A nanobody against a polyhydroxyalkanoic acid system protein

A phenylalanine at the end of a helix is the one large aromatic side chain at this site on the target, a polyhydroxyalkanoic acid system protein from Pseudomonadales. Around it lie methionines and leucines, an aspartate and a histidine. The structures and outcomes described here come from computational prediction, and real binding may differ.

Target sequence: MSSIRIEREHSLGLEAARGKAEAIAARLASDFGVSSQWAGDDLELSHSAANGRIQVEEDRVRIELKLGLMLAAMKAPIQAKIERSLEKALGQA

Starting nanobody (VHH): QVQLVESGGGLVQAGGSLRLSCAASGSILSRSNSGWYRQAPGKQRELVAAIAPSGIIGYADSVKGRFTLSRDNAKNTVYLQMNSLKPEDTAVYYCNVVRRRQYWGQGTQVTVSS

The predicted pose of the binder on its target:
């Protein structure tokens, strides 16, 4: 089972970080077809070949994505895109 | 419902080429992950190649450099160009399209003779 787990600290606070999480999720939707929905401070990620979440906290963001076979073949570029999006979104921390 | 129509399979000598096509009945490929799996007798179905909505492509190690996946969104079709075919490429090849749900083709037989 292929999975992606990424964590980054930030000093944006919860509300700003939630906005950044939405931007990251929008990028994943356009690039890989993953949809998202909030459940509390977790932005749940869903796809028939993947599932996961972006967990938003006051001082950190955690991303977990479990990949089915089709998306696992693209794990490296998916992970690279997430890391780049996190760096851009949270780089002012 | 989305229907997938596969074509291009057949019998070919080792070293030869085939091009598989998968035409989708709806305009969904630009928003979908799509690609090809294959299954040889007595083996598990394995991913061959996949393409994301963004155009990012992944290949199984066993086919890198020999197979090329492409997509024509205007024709709503995904293609697998298979070059330098080997007997171990013999399998039923299945088109797979994934968005909110998965869609599978019926499979097309590829047989590579030595």
């Amino acid at each position: 089972m292929s999975s992606i787990r990424i964590e980054r600290e930030h000093s944006l606070g919860l509300e700003a970080a939630r906005g950044k999480a939405e931007a990251i999720a929008a990028r994943l939707a356009s690039d890989f077809g993953v949809s998202s929905q909030w459940a509390g401070d977790d932005l749940e990620l869903s796809h028939s070949a993947a599932n996961g979440r972006i967990q938003v906290e006051e001082d950190r963001v955690r991303i977990e994505l479990k990949l089915g076979l089709m998306l696992a073949a693209m794990k490296a570029p998916i992970q690279a895109k997430i890391e780049r999006s996190l760096e851009k979104a949270l780089g002012q921390a | 419902q989305v229907q997938l129509v596969e074509s291009g399979g057949g019998l070919v000598q080792a070293g030869g080429s085939l091009r598989l096509s998968c035409a989708a009945s709806g305009s969904i490929l630009s928003r979908s992950n799509s690609g090809w799996y294959r299954q040889a007798p007595g083996k598990q179905r394995e991913l061959v190649a996949a393409i994301a909505p963004s155009g990012i492509i992944g290949y199984a190690d066993s086919v890198k450099g020999r197979f090329t996946l492409s997509r024509d969104n205007a024709k709503n079709t995904v293609y697998l160009q298979m070059n330098s075919l080997k007997p171990e490429d013999t399998a039923v090849y299945y088109c797979n399209v994934v968005r909110r749900r998965q869609y599978w083709g019926q499979g097309t037989q590829v047989t590579v003779s030595s």

Numbering runs sequentially along each chain and follows no antibody scheme. At the start, binder Asn33 in CDR1 hydrogen-bonds to target His47 and the backbone of Phe32. In CDR2, Ala52, Pro53 and Ile56 surround target Phe32, while Ser54 bonds to target Asp31. Target Met70 meets binder Asn33, Leu47, Asn96 and Val98, and framework Tyr37 rests on target Leu69. Each variant is made from, and compared with, the best design so far, called the template.

P53S, in CDR2, is far inferior by the score. The proline lies against target Asp31 and Phe32, and with serine the model finds no reliable binding arrangement. A short polar side chain probably covers too little of the phenylalanine ring, and the loop may also miss the proline's stiffness.

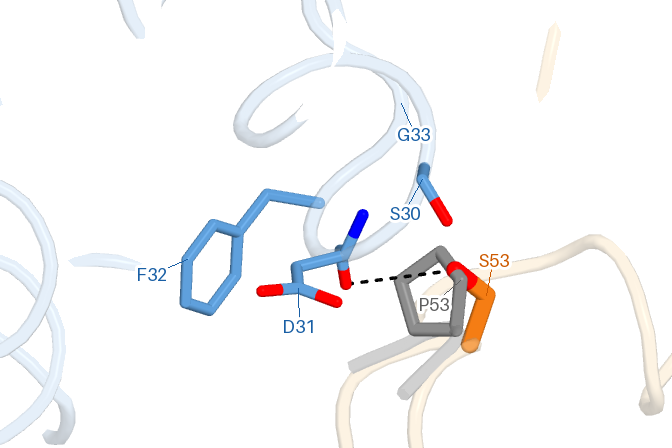
P53S beside target Asp31 and Phe32, with the old side chain gray, the new one orange and target residues blue. Throughout, dashed lines are the polar contacts of just the one model drawn; the text follows the consensus of the predictions, so the two can differ.

R100K, in CDR3, leaves predicted affinity essentially unchanged. Neither arginine nor lysine keeps up a contact with the target, so this exchange of positive side chains has little to act on. The template keeps Arg100.

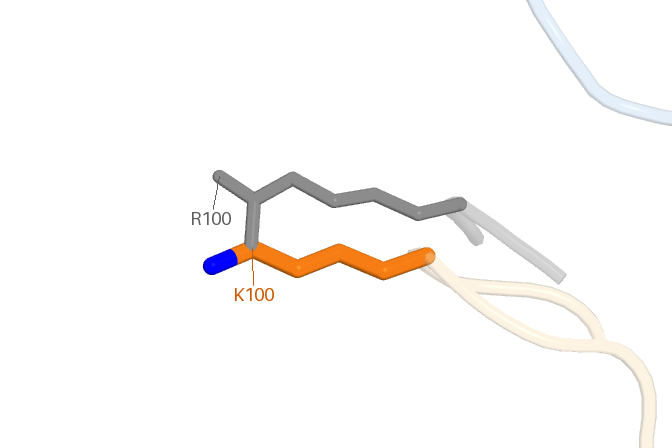
R100K, with no target residue near enough to be drawn.

With G58L in CDR2, predicted affinity is much lower. Gly58 only grazes target Ala73 and Met74, and the leucine variant cannot be placed on the target with confidence. Leucine suits such greasy neighbours chemically, so the likelier problem is room: having no side chain may be what lets this part of the binder approach the helix.

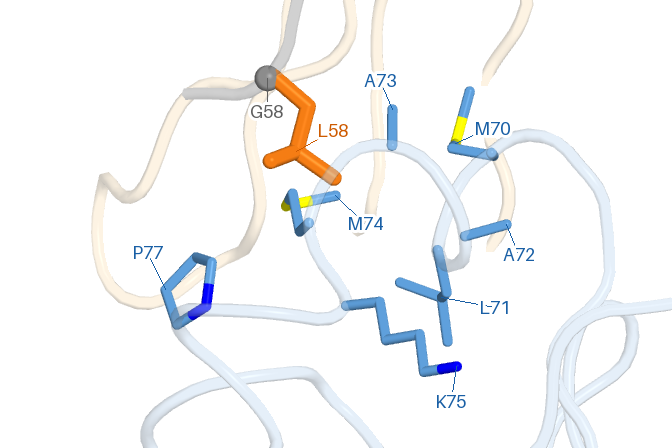
G58L laid onto the template's pose, near target Met70, Ala73 and Met74.

R101S, in CDR3, scores level with the template and is not kept. Neither residue engages the target consistently, which suggests that the length and charge of Arg101 matter little here.

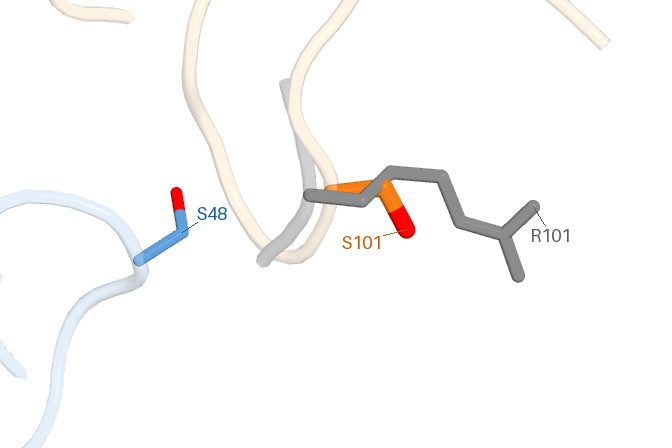
R101S, with target Ser48 nearby.

The pair G35F/R100K is far inferior by the score. Gly35 in CDR1 just brushes target Met70, and the variant has no dependable pose. Since R100K alone is neutral, suspicion falls on the phenylalanine, whose ring probably takes space that the methionine needs.

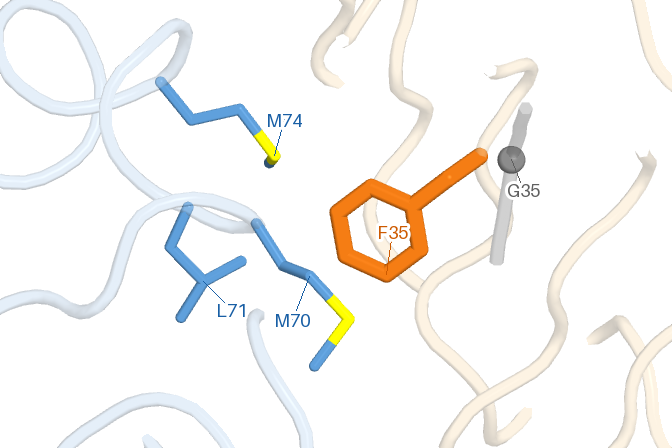
G35F next to target Met70, Leu71 and Met74.

G58P gives a much lower predicted affinity. Where glycine sits lightly against target Ala73 and Met74, proline leaves the binder's placement uncertain. Like leucine it adds bulk, and it also restricts the backbone and removes an amide hydrogen; any of these could be at fault.

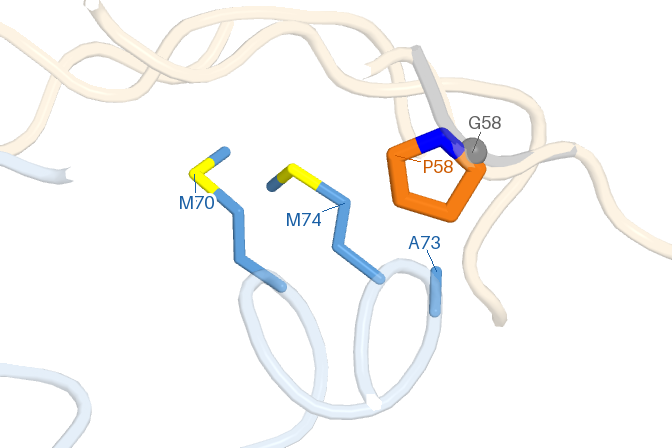
G58P laid onto the template's pose, facing target Met70, Ala73 and Met74.

R100T makes no appreciable difference to the score. Threonine, like arginine, finds no lasting partner on the target. In this template the position appears indifferent to both size and charge, and arginine stays.

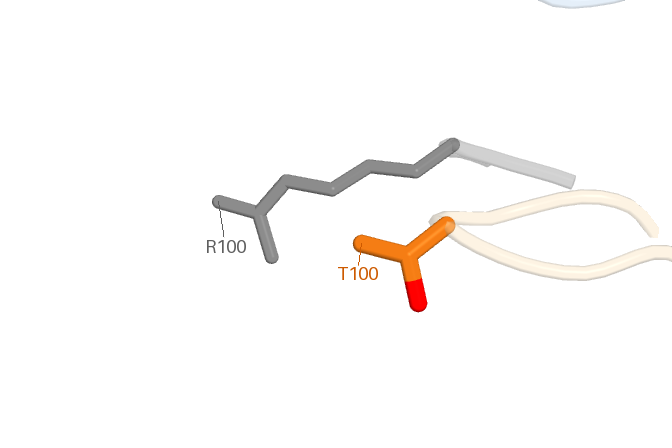
R100T, with no target residue within drawing range.

For A52I/V98T, predicted affinity is far lower. In the template, Ala52 of CDR2 fits against target Phe32 and Met74, and Val98 of CDR3 against Met70; the variant yields no trustworthy complex. Isoleucine may overfill the alanine's space, and threonine puts a hydroxyl beside a nonpolar side chain, but the two effects cannot be separated.

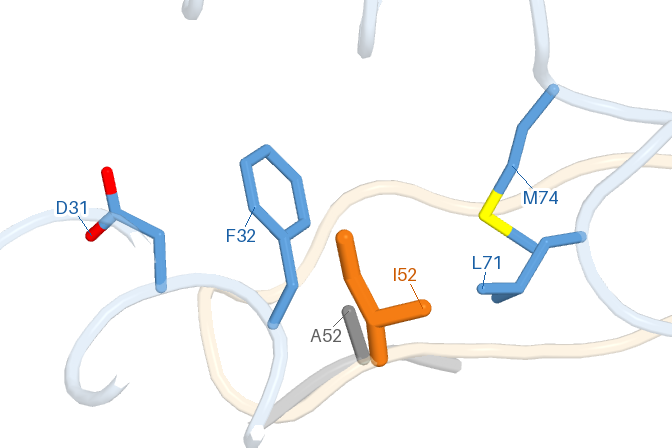
A52I among target Asp31, Phe32, Leu71 and Met74.

P53G/G58V, both in CDR2, is also far inferior by the score. No convincing pose remains. Glycine removes the ring that covers target Asp31 and Phe32, while valine adds bulk opposite Ala73 and Met74. Each echoes an earlier unfavorable edit at the same position, so either could be enough.

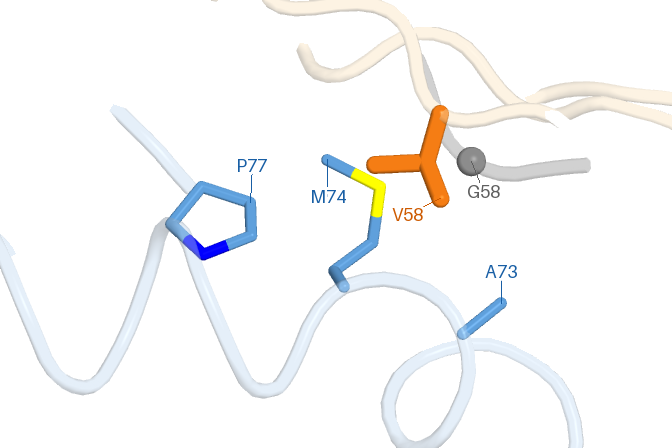
G58V opposite target Ala73, Met74 and Pro77.

S34N/G35K, in CDR1, leaves predicted affinity much lower. Both original residues are small and only skim target Met70, and after the edits the model cannot settle on a complex. Crowding is plausible, as with G35F, and lysine brings a charge toward a hydrophobic patch, though the asparagine may share the blame.

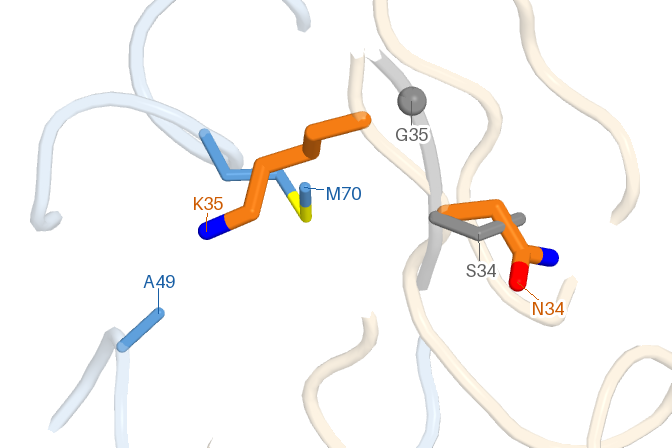
S34N/G35K laid onto the template's pose, near target Ala49 and Met70.

V98A/R99P, in CDR3, is superior by the score. Position 98 gives up its packing on target Met70, but its backbone now hydrogen-bonds to target His47. So does the backbone of Pro99, where arginine had no regular contact, and binder Asn33 gains packing against the same histidine. A smaller side chain followed by a rigid one may shape the loop so that its main chain faces the imidazole, although neither edit can be credited alone. This variant becomes the template.

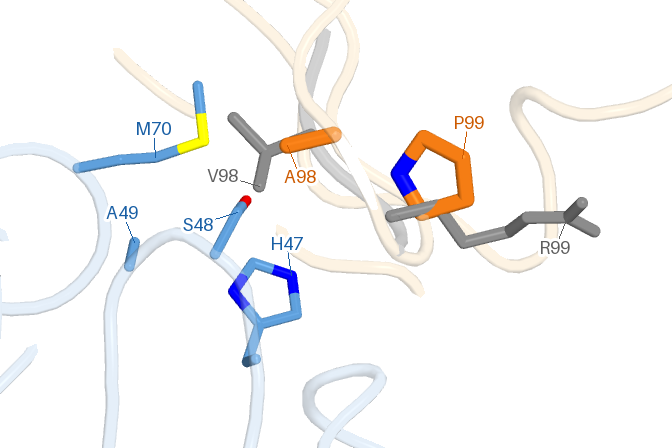
V98A/R99P with target His47, Ser48, Ala49 and Met70.

With S54R/I56V in CDR2, predicted affinity is lower. Ser54 bonds to the backbone of target Asp31 through both its main chain and its hydroxyl. Arginine trades these bonds for a salt bridge with Asp31 and added packing on target Ser30. Val56 touches the same target residues as isoleucine, Phe32, Met74 and Pro77, with one carbon fewer, and binder Pro99 loses its bond to His47. An exposed salt bridge may be poor payment for the lost hydrogen bonds, but the shorter valine could also contribute. Neither edit is kept.

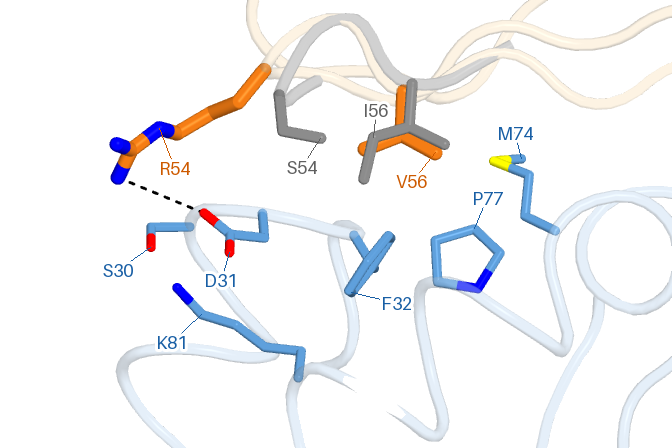
S54R/I56V with target Ser30, Asp31, Phe32, Met74, Pro77 and Lys81.

N33D/S54E is far inferior by the score. In the template, Asn33 links target Phe32 and His47 and Ser54 holds Asp31; with two acids in their place, the pose becomes unreliable. Aspartate lacks asparagine's side-chain hydrogen-bond donor, and glutamate may be repelled by target Asp31. Which matters more is unresolved.

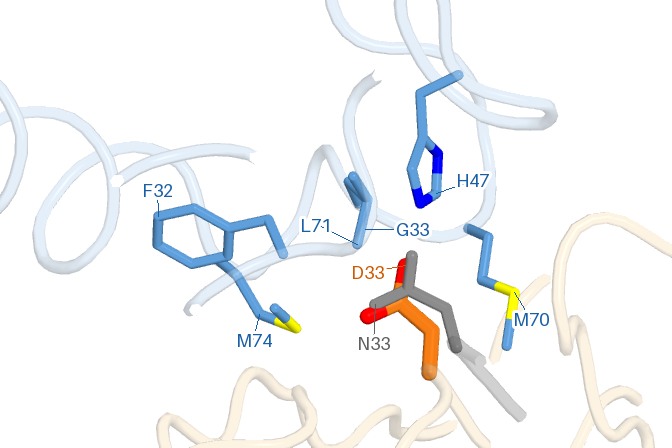
N33D among target Phe32, His47, Met70 and Leu71.

P53R raises predicted affinity above the template's. Arginine keeps the proline's packing on target Asp31 and Phe32, adds side-chain hydrogen bonds to the backbone of Ala29 and Ser30, and forms a main-chain bond with Asp31. The end of a helix exposes carbonyl oxygens that suit a positive donor, while arginine's long stem can cover the ring as serine and glycine presumably cannot. Proline's rigidity is evidently dispensable.

Other contacts shift too. Binder Asn33 moves its packing from target His47 and Met70 to Phe32 and Leu71, the Ser54 hydroxyl loses its bond to Asp31, and the backbone of Arg100 now bonds to target Ser48. P53R is carried forward.

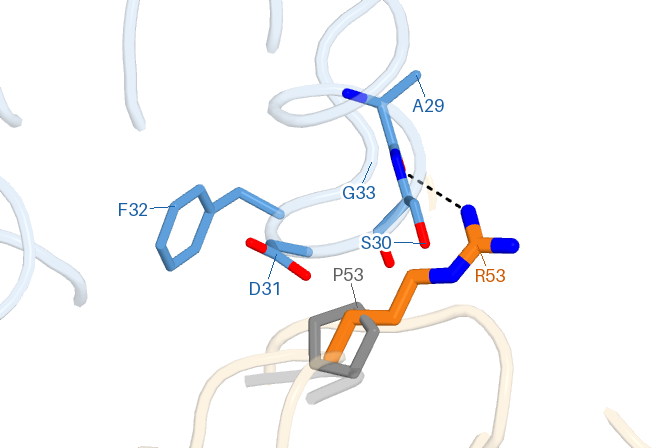
P53R beside target Ala29, Ser30, Asp31 and Phe32.

R100Q is superior by the score. Glutamine preserves the backbone bonds to target Ser48, and its side chain hydrogen-bonds to target Ser35 and the backbone of Ser46 while lying against His47. An amide can both donate and accept, which suits these polar strand residues. Lysine and threonine were tried before position 100 had reached the target, so their neutral results say little about this setting. Gln100 joins the template.

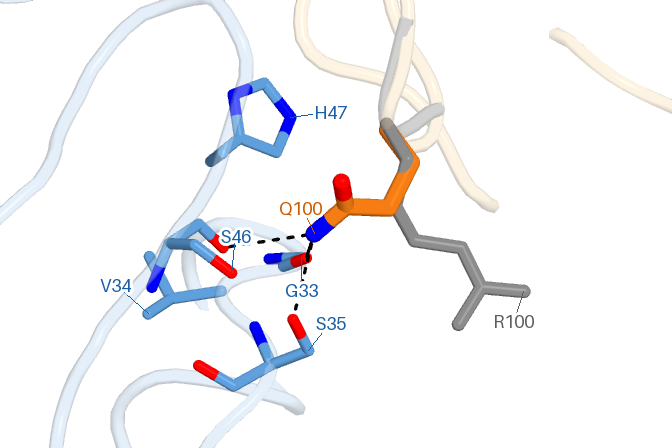
R100Q with target Ser35, Ser46 and His47.

S54G leaves predicted affinity about where it is. Glycine retains the main-chain bond with target Asp31 but no longer packs on it, and binder Arg53 loses its own packing on Asp31 and its bond to Ser30. The contacts do not explain why these losses cost so little, though they suggest that the backbone does the main work at position 54. The template keeps serine.

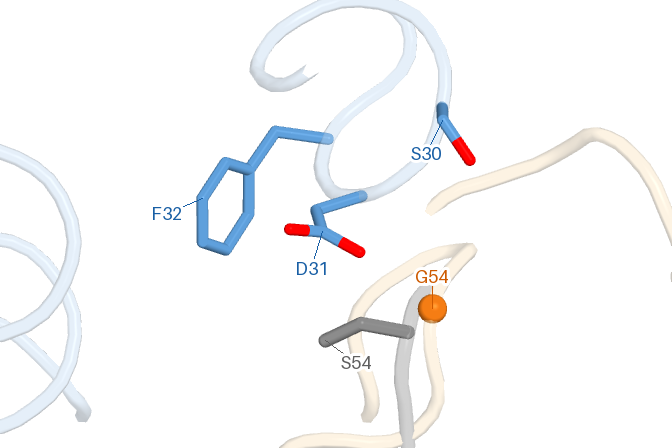
S54G near target Ser30, Asp31 and Phe32.

The best design overall carries P53R/V98A/R99P/R100Q. It is far superior to the starting nanobody by the score, and its interface is predicted with confidence.

Final sequence: QVQLVESGGGLVQAGGSLRLSCAASGSILSRSNSGWYRQAPGKQRELVAAIARSGIIGYADSVKGRFTLSRDNAKNTVYLQMNSLKPEDTAVYYCNVAPQRQYWGQGTQVTVSS

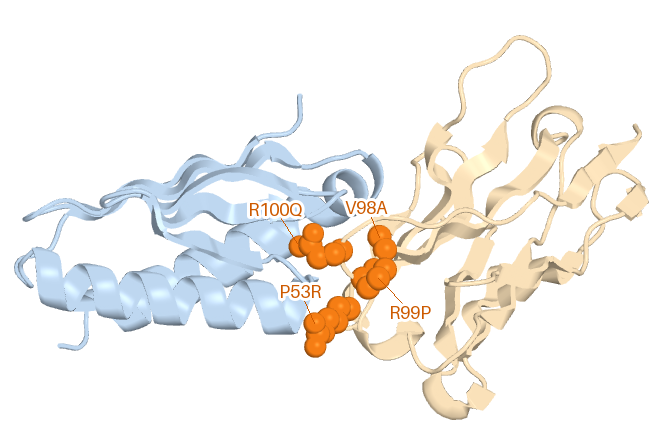
The final complex, with the target pale blue, the binder pale orange and the side chains that differ from the start as orange spheres.

The predictions favor a close, largely nonpolar fit over target Phe32, Met70 and Met74. Binder Ala52 and Ile56 cover Phe32 and Met74; Leu47, Ala50 and Asn96 meet Met70; and Tyr37 rests on Leu69. The best design keeps glycine at binder positions 35 and 58 and small residues at 34 and 52. Every variant that enlarges one of these loses its pose, although only position 58 is tested by single edits.

At the edges, the predictions favor hydrogen bonds, many involving backbone. Binder position 53 does best with arginine, long enough to cover target Phe32 and reach the helix carbonyls. Position 54 can be serine or glycine, keeping its main-chain bond to target Asp31, and Asn33 supplies a neutral amide between target Phe32 and His47. In CDR3, Ala98 and Pro99 present backbone to target His47, and Gln100 engages Ser35, Ser46 and Ser48. The changes to avoid, on these predictions, are added bulk against the methionine-bearing helix, a very short side chain at 53, acids at 33 and 54 together, and giving up backbone hydrogen bonds for an exposed salt bridge.